An arginine on a strand of the target, UPF0235 protein DCX07_04440 from Planctomycetota, stands out at this binding site: the starting nanobody meets it with both a hydrogen bond and a salt bridge. Every structure and effect described here is a prediction, and none rests on a binding measurement.

Target sequence: MRQQAGGVVVAVKAVPGASRDRVVGVLGDCLKIATSTAAEKGKANRALAAALADVLGVSPKSVELVSGPTSPRKEFLVTGLSADEARRRLTEA

Starting nanobody: EVQLLESGGGLVQPGGSLRLSCAASGFLVGYMYMSWVRQAPGKGPEWVSGIKRFKDTTYYADSVQGRFTISRDNSKNTLYLQMNSLRAEDTAVYYCARSNVLGPGPPTDIDDFDSRGQGTLVTVSS

Numbering is sequential along each chain, with no antibody scheme applied. The arginine is target R22, and CDR3 lies along it and its neighbors R20, D21 and V23. CDR2 covers a helix end around target L56 and G57, while CDR1 faces the C-terminal helix. Each mutant is compared with its parent, the best design up to that point.

## Mutant 1: V101R

Binder V101, in CDR3, rests against target R20. Arginine here is predicted to be strongly deleterious, and the parent stays. The mutant cannot be placed reliably on the target. A long cation may be hard to accommodate so near target R20 and R22.

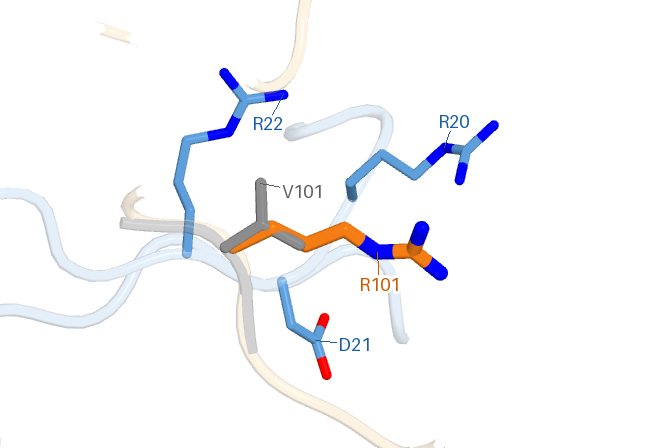
V101R beside target R20, D21 and R22, with the old side chain gray, the new one orange and target residues blue. These views use one predicted model apiece and draw its polar contacts as dashes; the text follows the consensus of the predictions, so the two can differ.

## Mutant 2: G105R

Binder G105, further along CDR3, has no consistent contact with the target. The mutation is predicted to be beneficial and is carried forward. R105 lies against target R20 and hydrogen-bonds to it through its own backbone. These contacts apparently outweigh the cost of bringing two positive charges together.

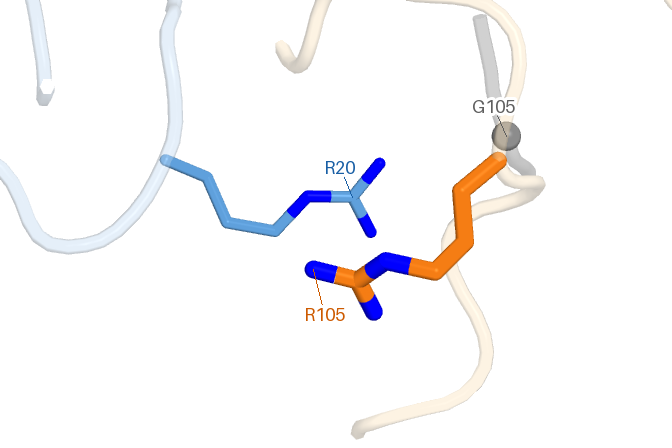
G105R with target R20.

## Mutant 3: M32R

In CDR1, binder M32 touches A93, the last residue of the target chain. Arginine is predicted to be beneficial, so this mutant becomes the parent. R32 keeps the contact and adds a hydrogen bond to the A93 backbone, while the backbone of binder L28 gains one to target E92. A positive hydrogen-bond donor plausibly suits this acidic helix end.

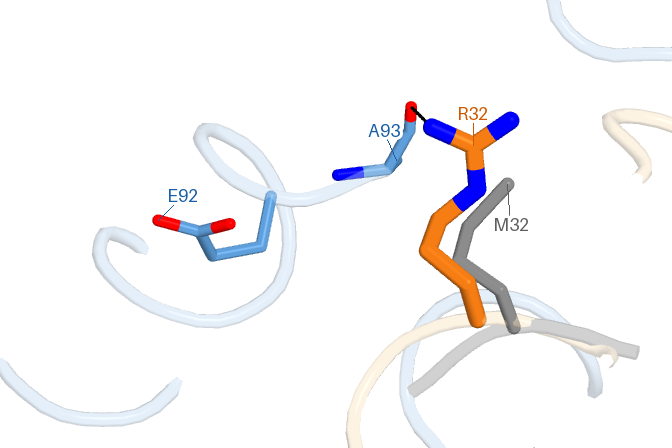
M32R with target E92 and A93.

## Mutant 4: F54V

The ring of binder F54, in CDR2, covers target V55, L56, G57 and R89. The predicted effect of valine is neutral, and the parent is kept. V54 reaches only target G57 and R89. Binder K52 gains a salt bridge to target D54 and binder K55 meets target G57, but binder L28, R32 and P106 lose hydrogen bonds. The gains and losses may roughly cancel.

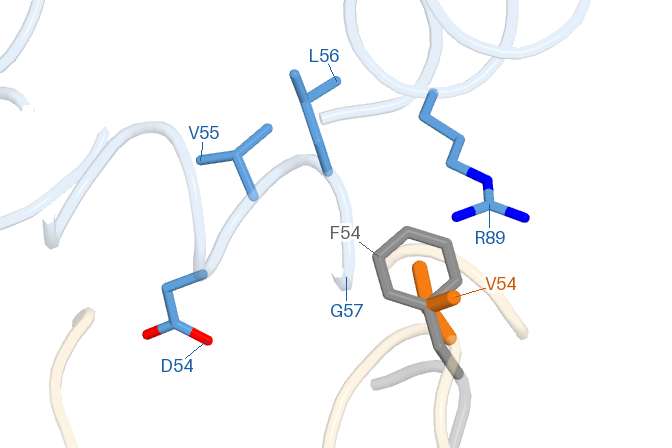
F54V with target D54, V55, L56, G57 and R89.

## Mutant 5: N100D

Binder N100, in CDR3, lies against target R22 and hydrogen-bonds to it. Both its side chain and its backbone also bond to the backbone of target V23. Aspartate is predicted to be deleterious and is dropped. D100 forms a salt bridge with R22 and keeps the backbone pairing, but loses the side-chain bond to V23. Binder L28 and P106 lose hydrogen bonds too. A likely reason is that a carboxylate cannot replace the amide as a donor.

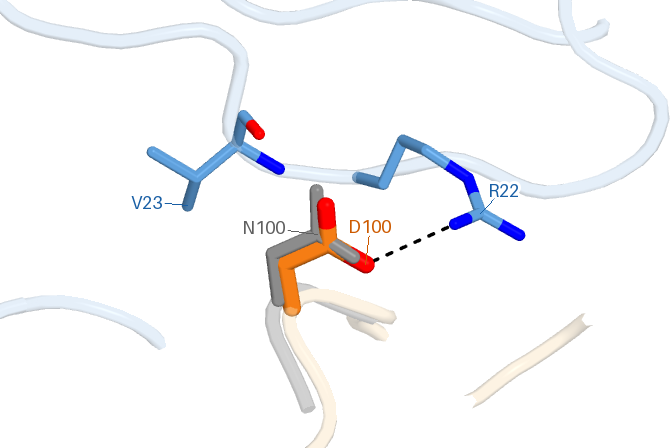
N100D with target R22 and V23.

## Mutant 6: N100I

Isoleucine replaces the same binder amide that bonds to target R22 and V23. This change is predicted to be strongly deleterious, so N100 stays. No dependable binding arrangement emerges. The branched, nonpolar side chain cannot make the amide's hydrogen bonds and may also disturb the backbone pairing.

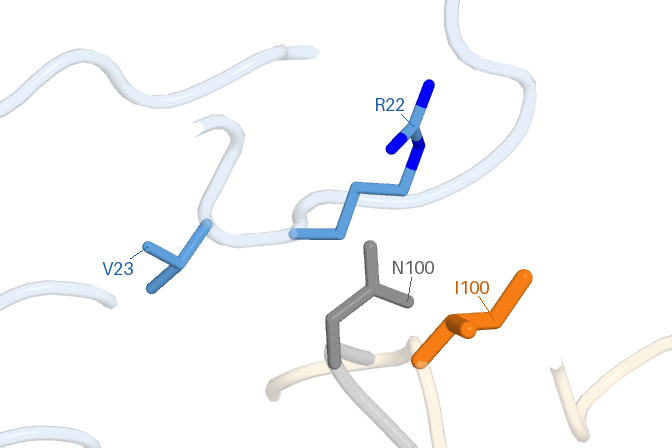
N100I with target R22 and V23.

## Mutant 7: P106E

Binder P106, in CDR3, hydrogen-bonds through its backbone to target R20. Glutamate is predicted to be deleterious and is not kept. Despite its opposite charge, E106 only grazes R20, and the backbone bond is gone. Proline's rigidity may hold the loop in a shape that presents this bond.

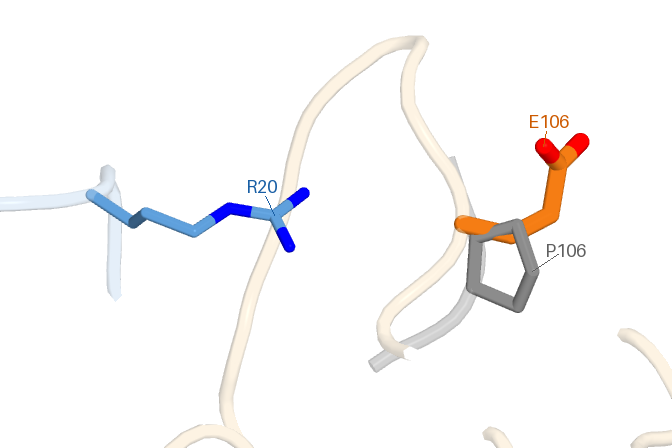
P106E with target R20.

## Mutant 8: F54Y

This mutation adds a hydroxyl to binder F54, whose ring contacts target V55, L56, G57 and R89. It is predicted to be beneficial and joins the parent. Y54 preserves those contacts and adds a hydrogen bond to the target V55 backbone. Unlike valine, tyrosine gains a polar anchor without giving up the ring, which probably explains the difference.

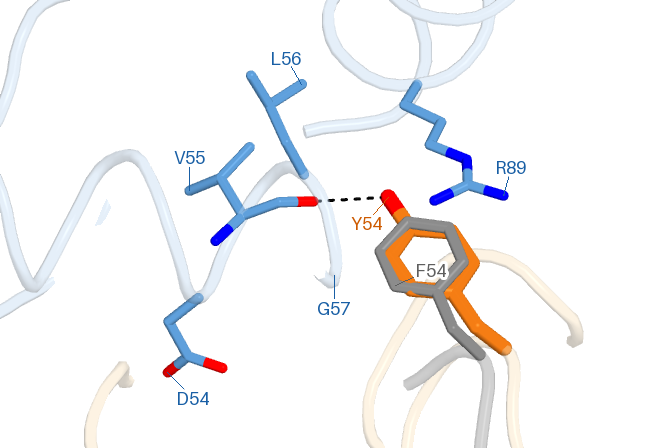
F54Y with target D54, V55, L56, G57 and R89.

## Mutant 9: P107S

Binder P107, in CDR3, makes only glancing contact with target R20. Serine is predicted to be deleterious, leaving the parent unchanged. S107 touches R20 just as lightly, so the contacts do not explain the result. Added loop flexibility is one possibility.

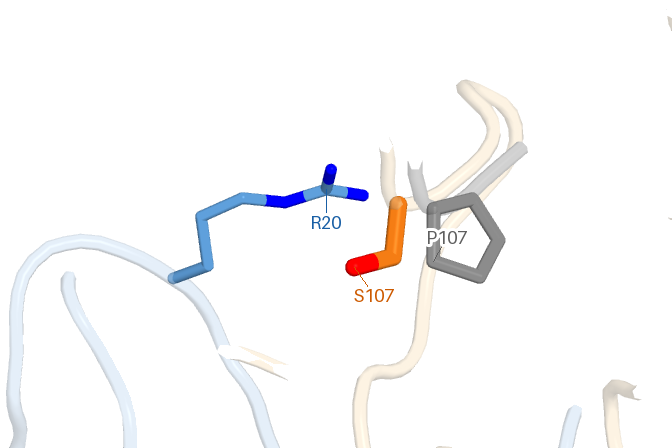
P107S with target R20.

## Mutant 10: N100W

A bulky indole takes the place of binder N100, the hydrogen-bond partner of target R22 and V23. The predicted effect is deleterious, and asparagine is retained. W100 keeps the backbone pairing and leans on V23, but loses R22 and the side-chain bond to V23. Binder L28 and Y31 also let go of target E92. New salt bridges (binder R53 to target D54, binder R98 to target E92) and a backbone bond from binder G26 to target A93 seem to compensate only in part.

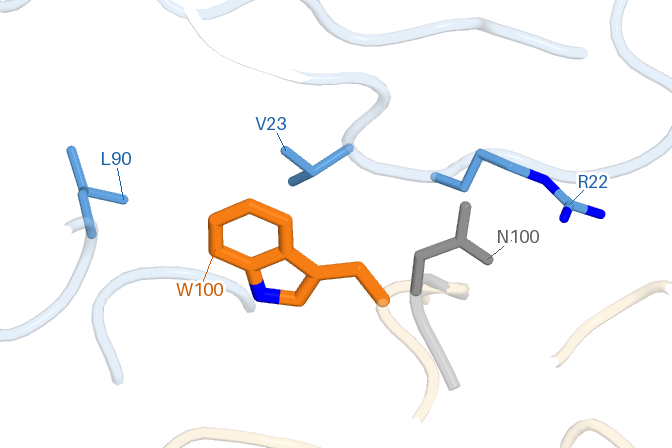
N100W with target R22, V23 and L90.

## Mutant 11: F27Q

Binder F27, in CDR1, just brushes target E92. Glutamine is predicted to be strongly deleterious and is discarded. The nanobody shifts on the target, leaving Q27 in faint contact with target A93. Binder L28 loses its bond to target E92, and binder Y31 leaves target R89 and E92. New contacts, such as binder R32 against target D54, do not make up for this. F27 may support the shape of CDR1 and so position its neighbors.

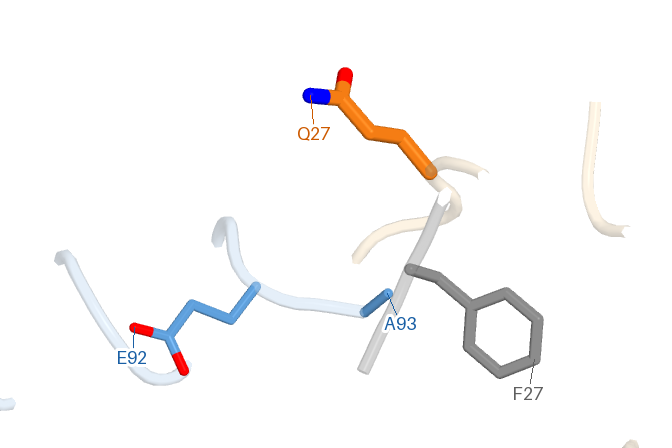
F27Q with target E92 and A93.

## Mutant 12: G103N

The backbone of binder G103, in CDR3, hydrogen-bonds to target D54. Adding an asparagine side chain is predicted to be strongly deleterious, so glycine stays. The modelled complex is too uncertain to interpret. This spot may lack room for a side chain, or need backbone angles that favor glycine.

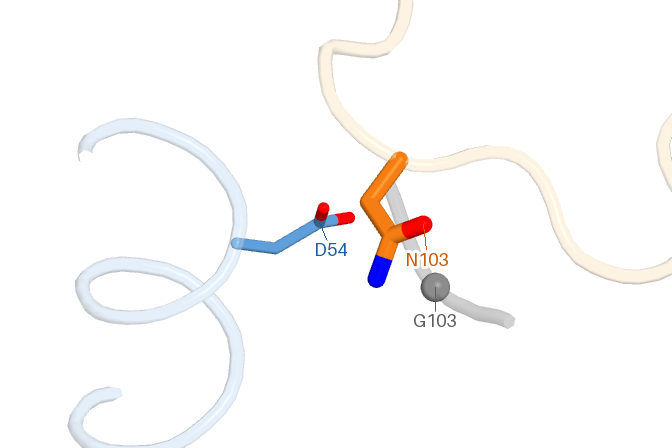
G103N, laid onto the parent's pose, with target D54.

## Mutant 13: R32Q

In the current parent, binder R32 only skims target E92 and A93. Glutamine is predicted to be deleterious and is not carried forward. Q32 retains a slight contact with E92 alone. With so little direct contact at stake, the loss of positive charge is a plausible cause.

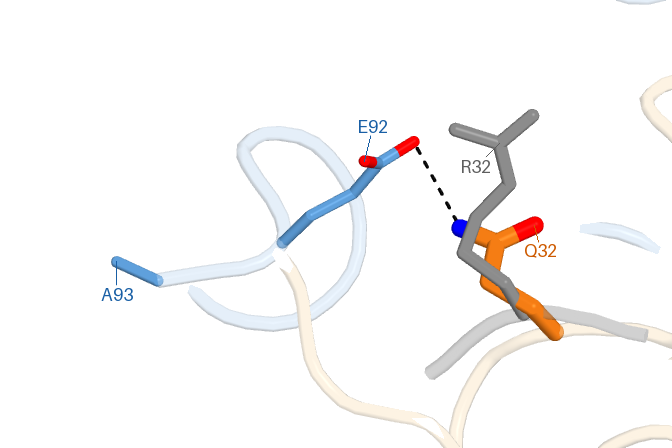
R32Q with target E92 and A93.

## Mutant 14: R32E

This mutation reverses the charge of binder R32, at the edge of target E92 and A93. It is predicted to be strongly deleterious, and the parent stands. The mutant has no trustworthy placement. Repulsion from E92, and perhaps the target's terminal carboxylate, would fit the series: arginine leads uncharged methionine and glutamine, and glutamate falls far behind.

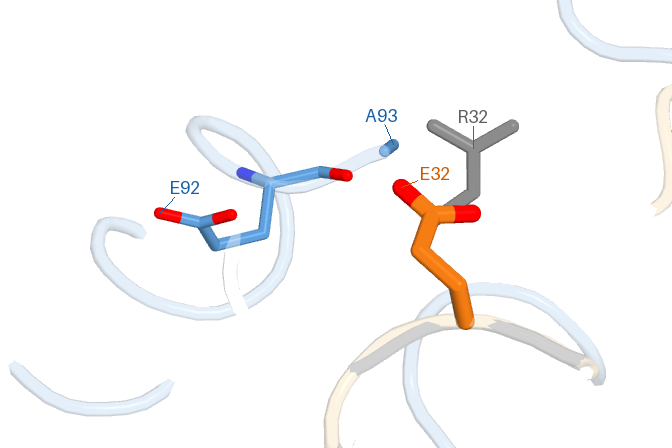
R32E, laid onto the parent's pose, with target E92 and A93.

## Mutant 15: N100R

Binder N100, bonded to target R22 and V23, becomes arginine. The effect is predicted to be strongly deleterious, and the mutation is dropped. R100 keeps the backbone pairing, lies on V23 and bonds to the target V24 backbone, but loses R22 and the side-chain bond to V23. No replacement tried here reproduces the amide's bonds, and this one may also repel R22.

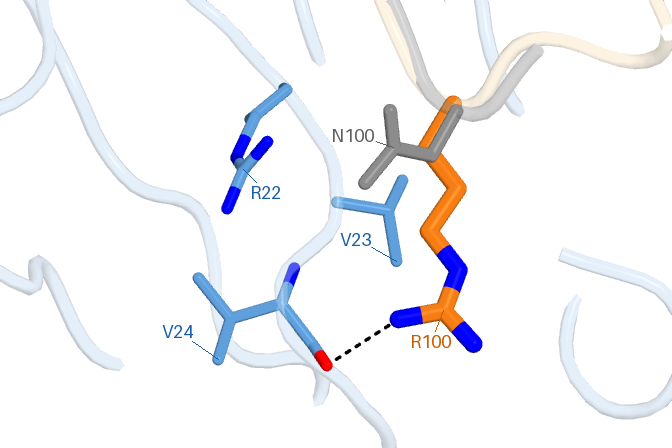
N100R with target R22, V23 and V24.

## Mutant 16: L102V

Binder L102, in CDR3, pairs its backbone with that of target D21 and nestles among target D21, R22, V23, I33, A51, D54 and V55. The shorter valine is predicted to be beneficial and is kept. V102 holds the backbone bond and still contacts target D21, R22, A51 and V55. Binder R53 gains a salt bridge to target D54, and the backbone of binder D111 bonds to target R22. A smaller side chain may let the surrounding loops settle more favorably.

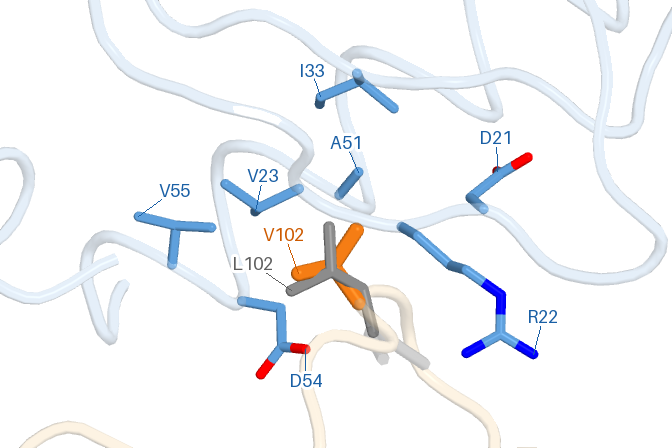
L102V with target D21, R22, V23, I33, A51, D54 and V55.

## The resulting design

The best design is M32R/F54Y/L102V/G105R. Together, these mutations are predicted to be strongly beneficial relative to the start, and the interface is modelled with confidence.

Final sequence: EVQLLESGGGLVQPGGSLRLSCAASGFLVGYRYMSWVRQAPGKGPEWVSGIKRYKDTTYYADSVQGRFTISRDNSKNTLYLQMNSLRAEDTAVYYCARSNVVGPRPPTDIDDFDSRGQGTLVTVSS

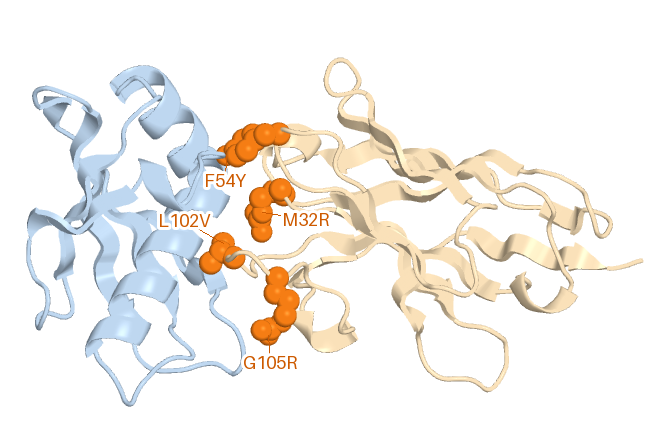
The whole final complex, with the target pale blue, the binder pale orange and the side chains that differ from the start as orange spheres.

## What this target wants

The predictions favor a CDR3 that pairs its backbone with target D21 and V23 and engages target R22 through binder N100 and D112. In the binder, they prefer asparagine at 100, compact valines at 101 and 102, glycine at 103 facing target D54, and arginine at 105 alongside target R20.

In CDR2, they favor tyrosine at binder position 54, which covers the helix end and bonds to the target V55 backbone. In CDR1, they favor a positive side chain at 32 near target E92 and A93, with binder L28 and Y31 holding the C-terminal helix.

The predictions argue against acid at binder position 32, arginine at 100 or 101, and replacing G103. They also disfavor trading the amide of binder N100 or the ring of P106 for a negative charge, even next to a target arginine. Binder F27 and P107 appear worth keeping despite their faint contacts, probably because they shape the loops that meet the target.